Biochemist: The target is a response regulator receiver domain-containing protein from Algoriphagus.

Its sequence is: MNEKLTIFYADDDLDDLEFFKLIIKQIGGNYEVVTHADGLELLEAINNPPPTPYLVFLDINMPKMNGLEVLKKLRESDKFKNLPVIMLSTTKDGPFVKQSLALGANYYVPKSSRFDELKQSIQHSLQMNWETFIPDHSNFTYSSN

The starting antibody Fv, with heavy (HC) and light (LC) chains each numbered sequentially, is: VH: QVQLKQSDAELVKPGASVKISCKASGYTFDRYIMHWVKQKPEQGLDWIGYIITNDIGQKYNEKFKDKVTLTADKSSSTASMHLNSLTSEDSAVYFCKRRINNIDYWGQGTTLTVSS VL: DILMTQSHKFMSTSVGDRVSITCKASQDIKYKAAWYQQKPGRSPKVLIYSASYRETGVPDRFTGSGSGTDFTLTISNVQSEDLTDYFCQQEPDILRTFGVGTKLELK

Folding the sequences together gives this model.
């Protein structure tokens, strides 16, 4: 599996965007990272001749269009209904996790405050076979146990 | 609450080296980016570089790469900037800065005076 | 290196006025510009990030605009506490350089 993968990441925290890019560089592999500071610019970017294959990481709390709104718009489109979307967020609130699952996210990854856990969670998400993974309440959220 | 406390002002002679420290307290991530900024009186701000405390990266403004070395100590939540071969051009206020959960935190600044 | 140029080091205004501070990047940085305010003896404070988004707690009278190479910070209804220094910064992760600043003074 050495096909180039484009990773879209939307988060309004500019240091988190840079930290994510550096984590991907450290993981290695054939990745291209494209970051956006809001959800609307992410949506605009993936509608222009998007590189394929690709997947999306989304923070929830963003200005203009938050991550749940981005997710909803992606799932309303036949073109993107099967696009892997991973929520990457600091919140662990059950309502946000449940809403992400209900809106059709593939995975929920809490932003760990520990580097090793965060890197492992991102690396795990990049290694998943999203074509065969069926999310439910028991498997939707990343756990490092 | 998150705070960045920088080391005290330094008065040093030309040719010496100095270490400016920045200690995080209140809420400590072991994954964070610490930026450093130089400000000379009545001049703009010069971005020096950043370091990530978990050894995955650092970057320097080319202007400073031979002057500055950034280090971090995760166990003490302290980032440090080492300046070598000091000249009067290095006299400035130096700031550390980090962003946590969409909030910018700046240290109070450390005044470095290089005087013959 | 990306240079951020603020053409006016000083600008005069009056309380209640509208003033626009400009900044030009030496190459296309899309929307990746920030604006900072700094009061004497204090550390810088971010006002605007990603060209147009106000940081939490920043008054509505501060507005950022622009893209590509040309960026503007607009202060409507200038208050006396706004008479201080403003810096633009490019945000791309390779180099994060600042402009030399614009000091806003009472006319």
């Amino acid at each position: 599996m050495n096909e180039k993968l484009t990773i879209f990441y939307a988060d309004d925290d500019l240091d988190d965007l840079e930290f994510f890019k550096l984590i991907i560089k450290q993981i290695g592999g054939n990745y291209e990272v494209v970051t956006h500071a809001d959800g609307l610019e992410l949506l605009e970017a993936i509608n222009n001749p998007p590189p394929t294959p690709y997947l999306v990481f989304l923070d929830i709390n963003m200005p203009k269009m938050n991550g749940l709104e981005v997710l909803k718009k992606l799932r309303e489109s036949d073109k993107f209904k099967n696009l892997p979307v991973i929520m990457l967020s600091t919140t662990k609130d059950g309502p946000f996790v449940k809403q992400s699952l209900a809106l059709g996210a593939n995975y929920y990854v809490p932003k760990s405050s520990r580097f090793d856990e965060l890197k492992q969670s991102i690396q795990h998400s990049l290694q998943m076979n999203w074509e065969t993974f069926i999310p439910d309440h028991s498997n939707f959220t990343y756990s490092s146990n | 609450q998150v705070q960045l406390k920088q080391s005290d002002a330094e008065l040093v002679k030309p040719g010496a080296s100095v270490k400016i420290s920045c200690k995080a307290s209140g809420y400590t991530f072991d994954r964070y980016i610490m930026h450093w900024v130089k400000q000379k009186p009545e001049q703009g701000l010069d971005w020096i570089g950043y370091i990530i405390t978990n050894d995955i990266g650092q970057k320097y403004n080319e202007k400073f790469k031979d002057k500055v070395t950034l280090t971090a100590d995760k166990s003490s939540s302290t980032a440090s900037m080492h300046l070598n071969s000091l000249t009067s051009e290095d006299s400035a206020v130096y700031f550390c800065k980090r962003r946590i959960n969409n909030i910018d935190y700046w240290g109070q600044g450390t005044t470095l005076t290089v005087s013959s | 290196d990306i240079l951020m140029t603020q053409s006016h080091k000083f600008m005069s205004t009056s309380v209640g006025d509208r003033v626009s501070i400009t900044c030009k990047a030496s190459q296309d940085i899309k929307y990746k510009a920030a604006w900072y305010q700094q009061k004497p003896g204090r550390s810088p404070k971010v006002l605007i990030y990603s060209a147009s988004y106000r940081e939490t707690g920043v008054p509505d009278r501060f507005t950022g605009s622009g893209s590509g190479t040309d960026f503007t910070l607009t202060i409507s209804n200038v208050q006396s506490e706004d008479l201080t220094d403003y810096f633009c910064q490019q945000e791309p992760d390779i180099l994060r350089t600042f402009g030399v600043g614009t000091k806003l003074e009472l006319k």

Structural biologist: The complexes are all models, and every binding outcome is predicted from them rather than measured.

Biochemist: The first trial swaps HC Arg31 to Gln, in CDR-H1. What happens?

Structural biologist: Predicted binding is weaker. Arg31 forms a salt bridge with target Asp16, hydrogen-bonds to the Ser112 backbone and lies against Phe19, Ser113, Phe115 and Leu118. Glutamine is shorter and neutral, so it may fit that site poorly, but the model gives no reliable pose to check.

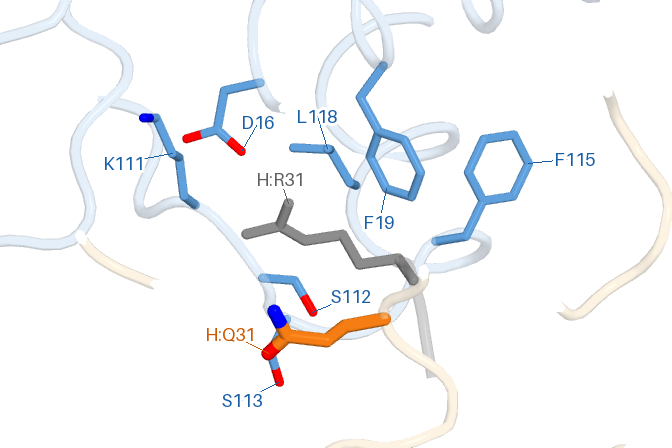
HC Arg31 to Gln near target Asp16, Phe19 and Phe115, with the old side chain gray, the new one orange and target residues blue. In every panel, a dashed line is a polar contact in that particular model; the discussion ignores those that don't recur across predictions.

Biochemist: What about HC Ile56 to Phe, in CDR-H2?

Structural biologist: Predicted binding is about the same. The ring keeps isoleucine's contacts with target Gln26 and Phe115 and also reaches Leu22. Elsewhere, LC Tyr49 gains packing on target Pro63 while HC Tyr50 loses it on Glu18, so the changes may cancel.

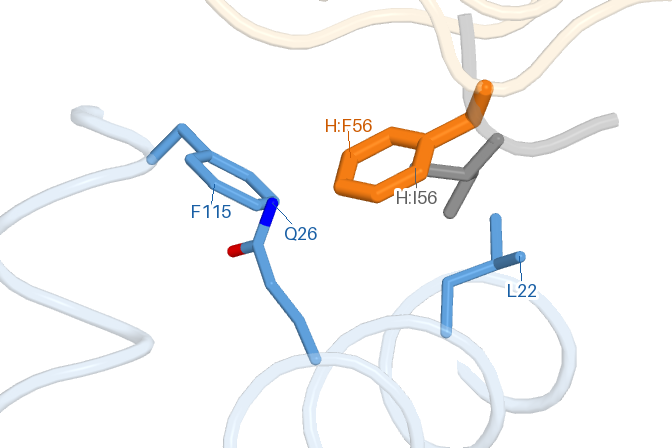
HC Ile56 to Phe beside target Leu22, Gln26 and Phe115, with the old binder laid onto the new pose.

Biochemist: And HC Arg31 to Pro?

Structural biologist: It gives weaker predicted binding, with no trustworthy pose. Proline cannot pair with target Asp16 and restricts the loop's backbone, either of which could contribute. The starting design remains the parent sequence.

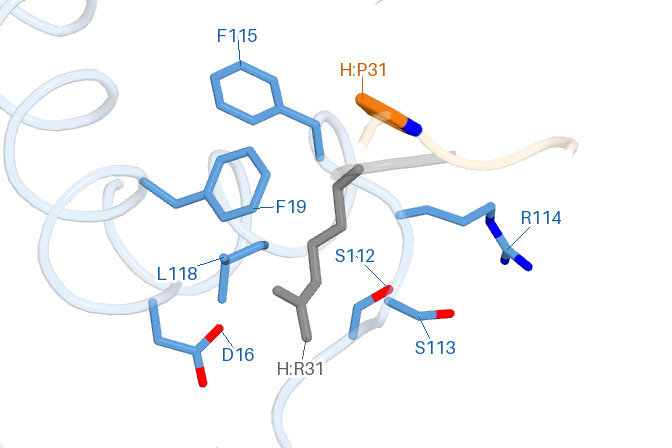
HC Arg31 to Pro near target Asp16, Ser112 and Phe115.

Biochemist: How does HC Ile100 to Glu fare together with LC Ile94 to Met?

Structural biologist: Predicted binding is much stronger, and this becomes the parent sequence. Neither isoleucine has a consistent target contact. Now Glu100, in CDR-H3, grazes target Asp13, and Met94, in CDR-L3, rests against the helix at Glu18. Methionine's flexible reach may help, but these modest contacts hardly explain so large a gain, and neither swap is tested alone.

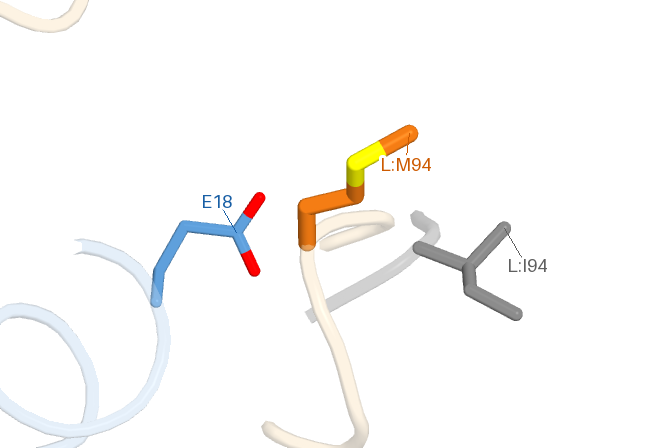
LC Ile94 to Met beside target Glu18, with the old binder laid onto the new pose.

Biochemist: Next come HC Asp30 to Trp, HC Asp55 to Tyr and LC Tyr49 to Lys.

Structural biologist: Together they make predicted binding much weaker. The originals only brush the target: Asp30 in CDR-H1 at Phe19 and Phe115, Asp55 in CDR-H2 at Gln26, and framework Tyr49 at Asp12. The new aromatic rings might crowd the interface, but without a dependable pose the cause stays open.

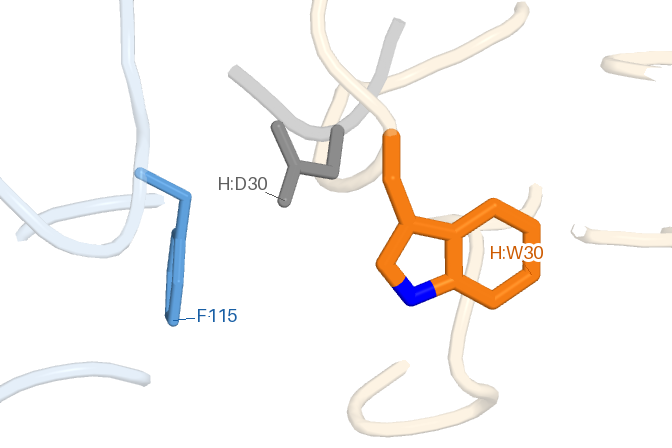
HC Asp30 to Trp near target Phe115.

Biochemist: What does HC Asn101 to Lys do, in CDR-H3?

Structural biologist: It leaves predicted binding essentially unchanged. Lysine keeps asparagine's backbone hydrogen bond to target Asp13, adds salt bridges with Asp11, Asp12 and Asp59, and hydrogen-bonds to the Asn61 backbone. That acidic pocket suits a positive charge, but nearby target Lys111 and the cost of shedding water may offset the benefit. The swap is not kept.

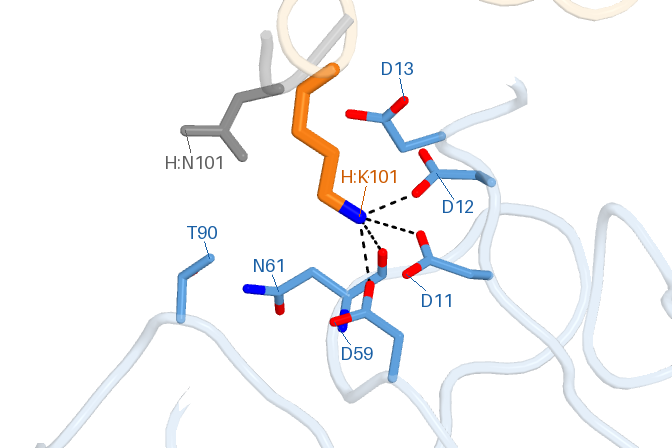
HC Asn101 to Lys among target Asp11, Asp12, Asp13, Asp59 and Asn61.

Biochemist: And LC Tyr53 to Trp, in CDR-L2?

Structural biologist: The prediction barely moves. Tyrosine lies against target Pro63 and Lys64 and hydrogen-bonds to the Lys64 backbone. Tryptophan gives up that bond and covers Met62 and Pro63, while LC Tyr49 gains a hydrogen bond to target Asp12. Either ring seems acceptable on this loop, and tyrosine stays.

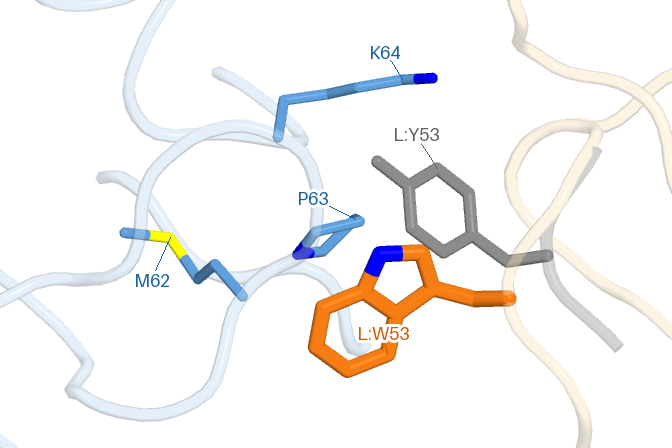
LC Tyr53 to Trp beside target Met62, Pro63 and Lys64.

Biochemist: Suppose HC Arg31 to Gly is paired with HC Ile56 to Thr.

Structural biologist: Predicted binding holds level, and the parent sequence stands. The salt bridge to target Asp16 goes, but Gly31 forms a backbone-to-backbone hydrogen bond with Phe115, and Thr56 touches Phe115 as isoleucine does. HC Asp30 also gains a backbone hydrogen bond with target Arg114, and HC Tyr32 meets Ser113. Arginine is therefore dispensable in this setting, perhaps because glycine lets the main chain approach closely.

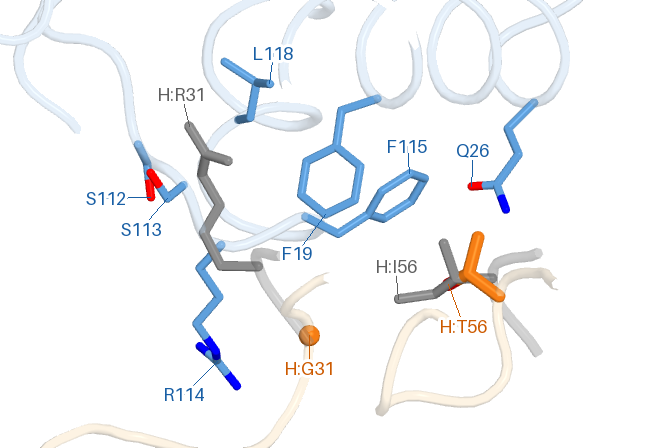
HC Arg31 to Gly and HC Ile56 to Thr near target Phe19, Gln26, Ser113 and Phe115.

Biochemist: What comes of HC Thr28 to Asp, in CDR-H1?

Structural biologist: Stronger predicted binding, so it joins the parent sequence. Threonine hydrogen-bonds to the backbone of target Ser113, whereas aspartate bonds to that of Phe115 and lies against Arg114. A carboxylate is a good acceptor for a backbone NH, which may outweigh having target Asp116 close by. HC Asp30 and Arg31 also gain packing on target Phe115 and Arg114, respectively, suggesting a better-seated loop.

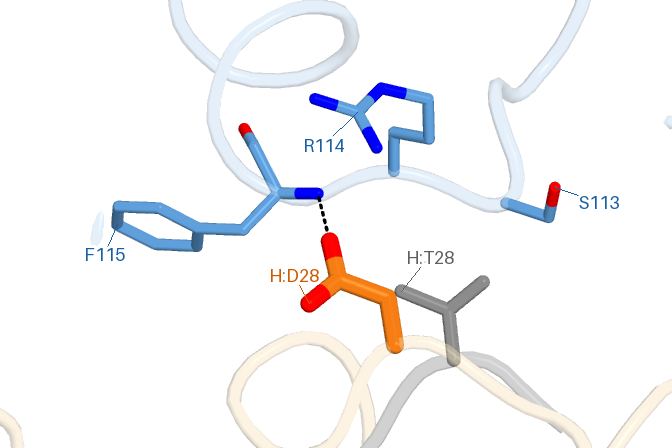
HC Thr28 to Asp beside target Ser113, Arg114 and Phe115.

Biochemist: Now take HC Glu100 to Asp, LC Tyr31 to Ile and LC Asp93 to Gly.

Structural biologist: Predicted binding is far weaker. Tyr31, in CDR-L1, hydrogen-bonds to target Asp38 and packs against it and Lys64; isoleucine has no hydroxyl and retains only the Lys64 contact. HC Asn102 also loses its hydrogen bonds to target Asp12 and Asp13. HC position 100 still just grazes target Asp13, and LC position 93 has no steady contact either way. Losing the tyrosine is a plausible cause, though it is not isolated.

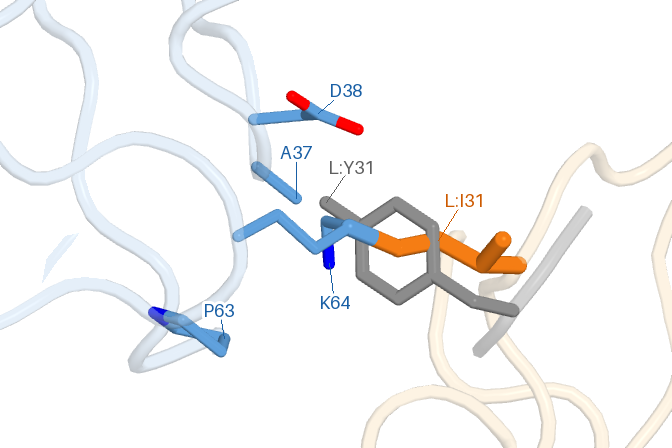
LC Tyr31 to Ile near target Asp38, Pro63 and Lys64.

Biochemist: How about HC Arg31 to Ile, HC Tyr50 to Ile and LC Glu91 to Ser?

Structural biologist: The models predict much weaker binding and settle on no convincing pose. The swaps remove Arg31's salt bridge to target Asp16, Tyr50's hydrogen bond to Glu18 and the side chain that Glu91 lays against Leu14. All those partners sit on one helix, so the losses may compound, but their shares are unknown.

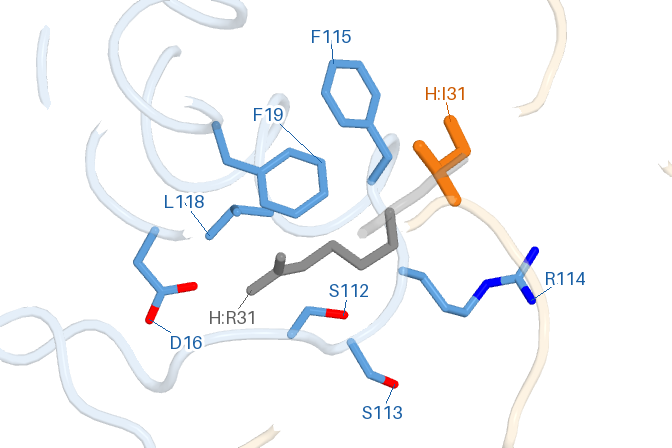
HC Arg31 to Ile near target Asp16, Phe19 and Phe115.

Biochemist: What if HC Gly57 to Ser, HC Asn101 to Lys and HC Asn102 to His come together?

Structural biologist: Predicted binding is stronger, and all of them enter the parent sequence. Lys101 again bridges to target Asp11, Asp12 and Asp59. His102 gives up asparagine's hydrogen bonds to target Asp12 and Asp13, and Ser57 loses glycine's faint touch on Leu22. Meanwhile HC Asn54 gains contacts with target Leu22 and Gln26, and HC Tyr50 lets go of Glu18. Lysine alone makes no difference in the earlier parent sequence, so the gain may depend on its companions or on HC Asp28.

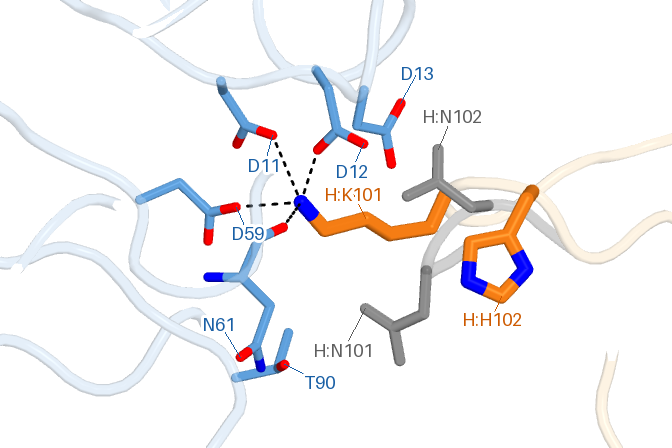
HC Asn101 to Lys and HC Asn102 to His near target Asp11, Asp12, Asp13 and Asp59.

Biochemist: And HC Arg99 to Lys, in CDR-H3?

Structural biologist: There is no clear change in predicted binding. Arginine only skims target Asp15, while lysine packs against it and forms a salt bridge with Asp13. Both offer a positive charge to this acidic stretch, which may explain the tie. Arginine stays.

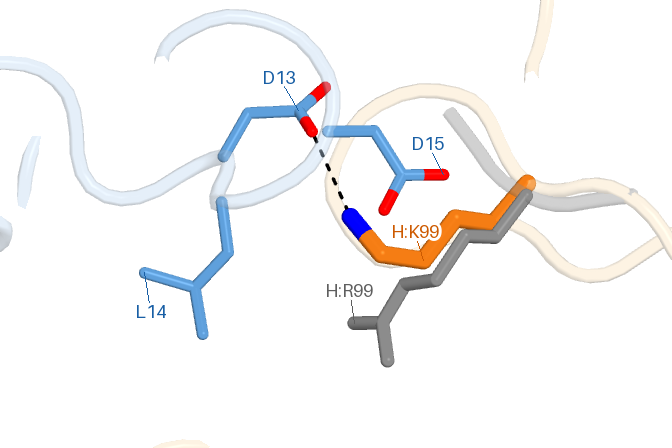
HC Arg99 to Lys beside target Asp13, Leu14 and Asp15.

Biochemist: What about HC His35 to Tyr with HC Lys101 to His?

Structural biologist: Predicted binding comes out similar, so neither is kept. Tyr35 preserves histidine's hydrogen bond to target Asp15 and adds packing there. His101 loses the pocket's salt bridges but keeps the backbone bond to target Asp13, while LC Lys32 gains a salt bridge with target Asp38. Either those gains compensate, or lysine's bridges are worth less than they appear.

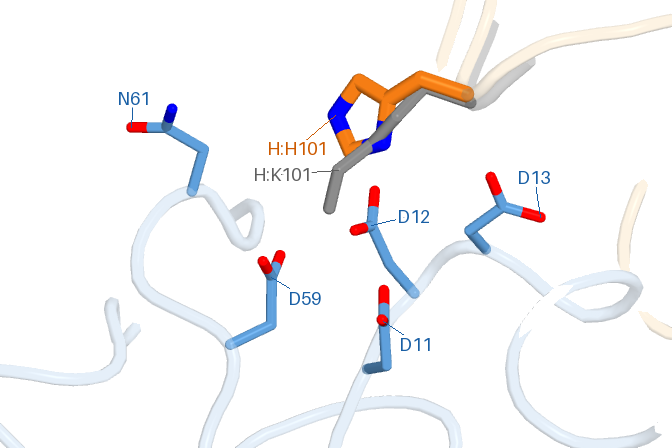
HC Lys101 to His among target Asp11, Asp12, Asp13 and Asp59.

Biochemist: And HC Tyr32 to Arg, LC Tyr53 to Glu and LC Pro92 to Ser?

Structural biologist: That combination has weaker predicted binding. Arg32 trades packing on target Ser113 for a salt bridge with Asp16, and Ser92 grazes Leu14 as proline does. Glu53 loses tyrosine's packing on target Pro63 and its hydrogen bond to the Lys64 backbone. Since tryptophan is tolerated there, losing the ring may be the cost, but the swaps cannot be separated.

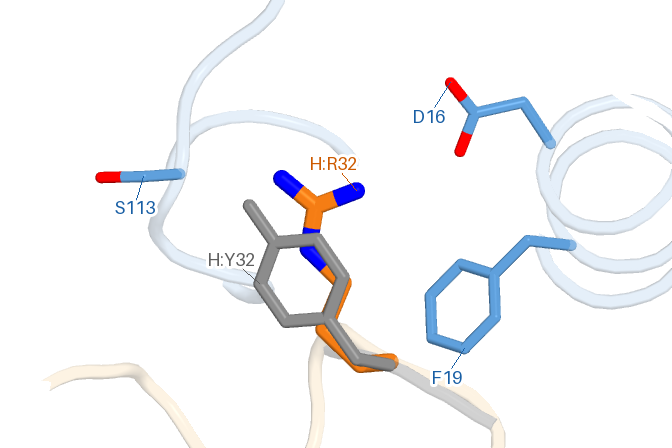
HC Tyr32 to Arg near target Asp16, Phe19 and Ser113.

Biochemist: Which design is best overall?

Structural biologist: The one carrying HC Asp28, Ser57, Glu100, Lys101 and His102 with LC Met94. Its modeled interface is confident, and its predicted binding is much stronger than the starting design's.

Its sequence is: VH: QVQLKQSDAELVKPGASVKISCKASGYDFDRYIMHWVKQKPEQGLDWIGYIITNDISQKYNEKFKDKVTLTADKSSSTASMHLNSLTSEDSAVYFCKRREKHIDYWGQGTTLTVSS VL: DILMTQSHKFMSTSVGDRVSITCKASQDIKYKAAWYQQKPGRSPKVLIYSASYRETGVPDRFTGSGSGTDFTLTISNVQSEDLTDYFCQQEPDMLRTFGVGTKLELK

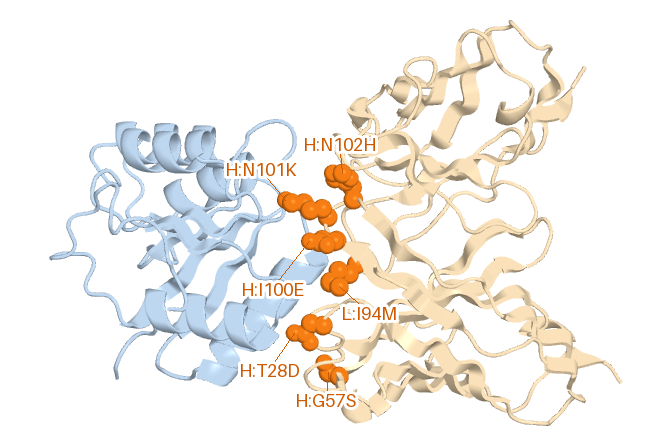
The whole final complex, with the target pale blue, the binder pale orange and side chains that differ from the start as orange spheres.

Biochemist: So what does this target want from a binder?

Structural biologist: At the target's Ser112 to Phe115 loop, the predictions favor backbone hydrogen bonding, with aspartate at HC 28 and arginine at HC 31, which also reaches target Asp16. Glycine at HC 31 is tolerated alongside HC Thr56, but glutamine and proline fare poorly.

Along the target helix from Leu14 to Gln26, the best model has nonpolar packing from HC Ile33, HC Ile52 and LC Met94, the last favored together with HC Glu100. It also has a hydrogen-bonding ring at HC 35 facing target Asp15. The acidic pocket of target Asp11, Asp12 and Asp59 accepts lysine at HC 101 without demanding it.

Around target Asp38, Pro63 and Lys64, the predictions favor keeping tyrosine at LC 31 and an aromatic ring at LC 53, though the evidence against replacing those rings comes from combined swaps. Avoid stripping several helix contacts at once, be wary of adding bulky rings at HC 30 and 55 together, and do not assume that an extra salt bridge means stronger predicted binding.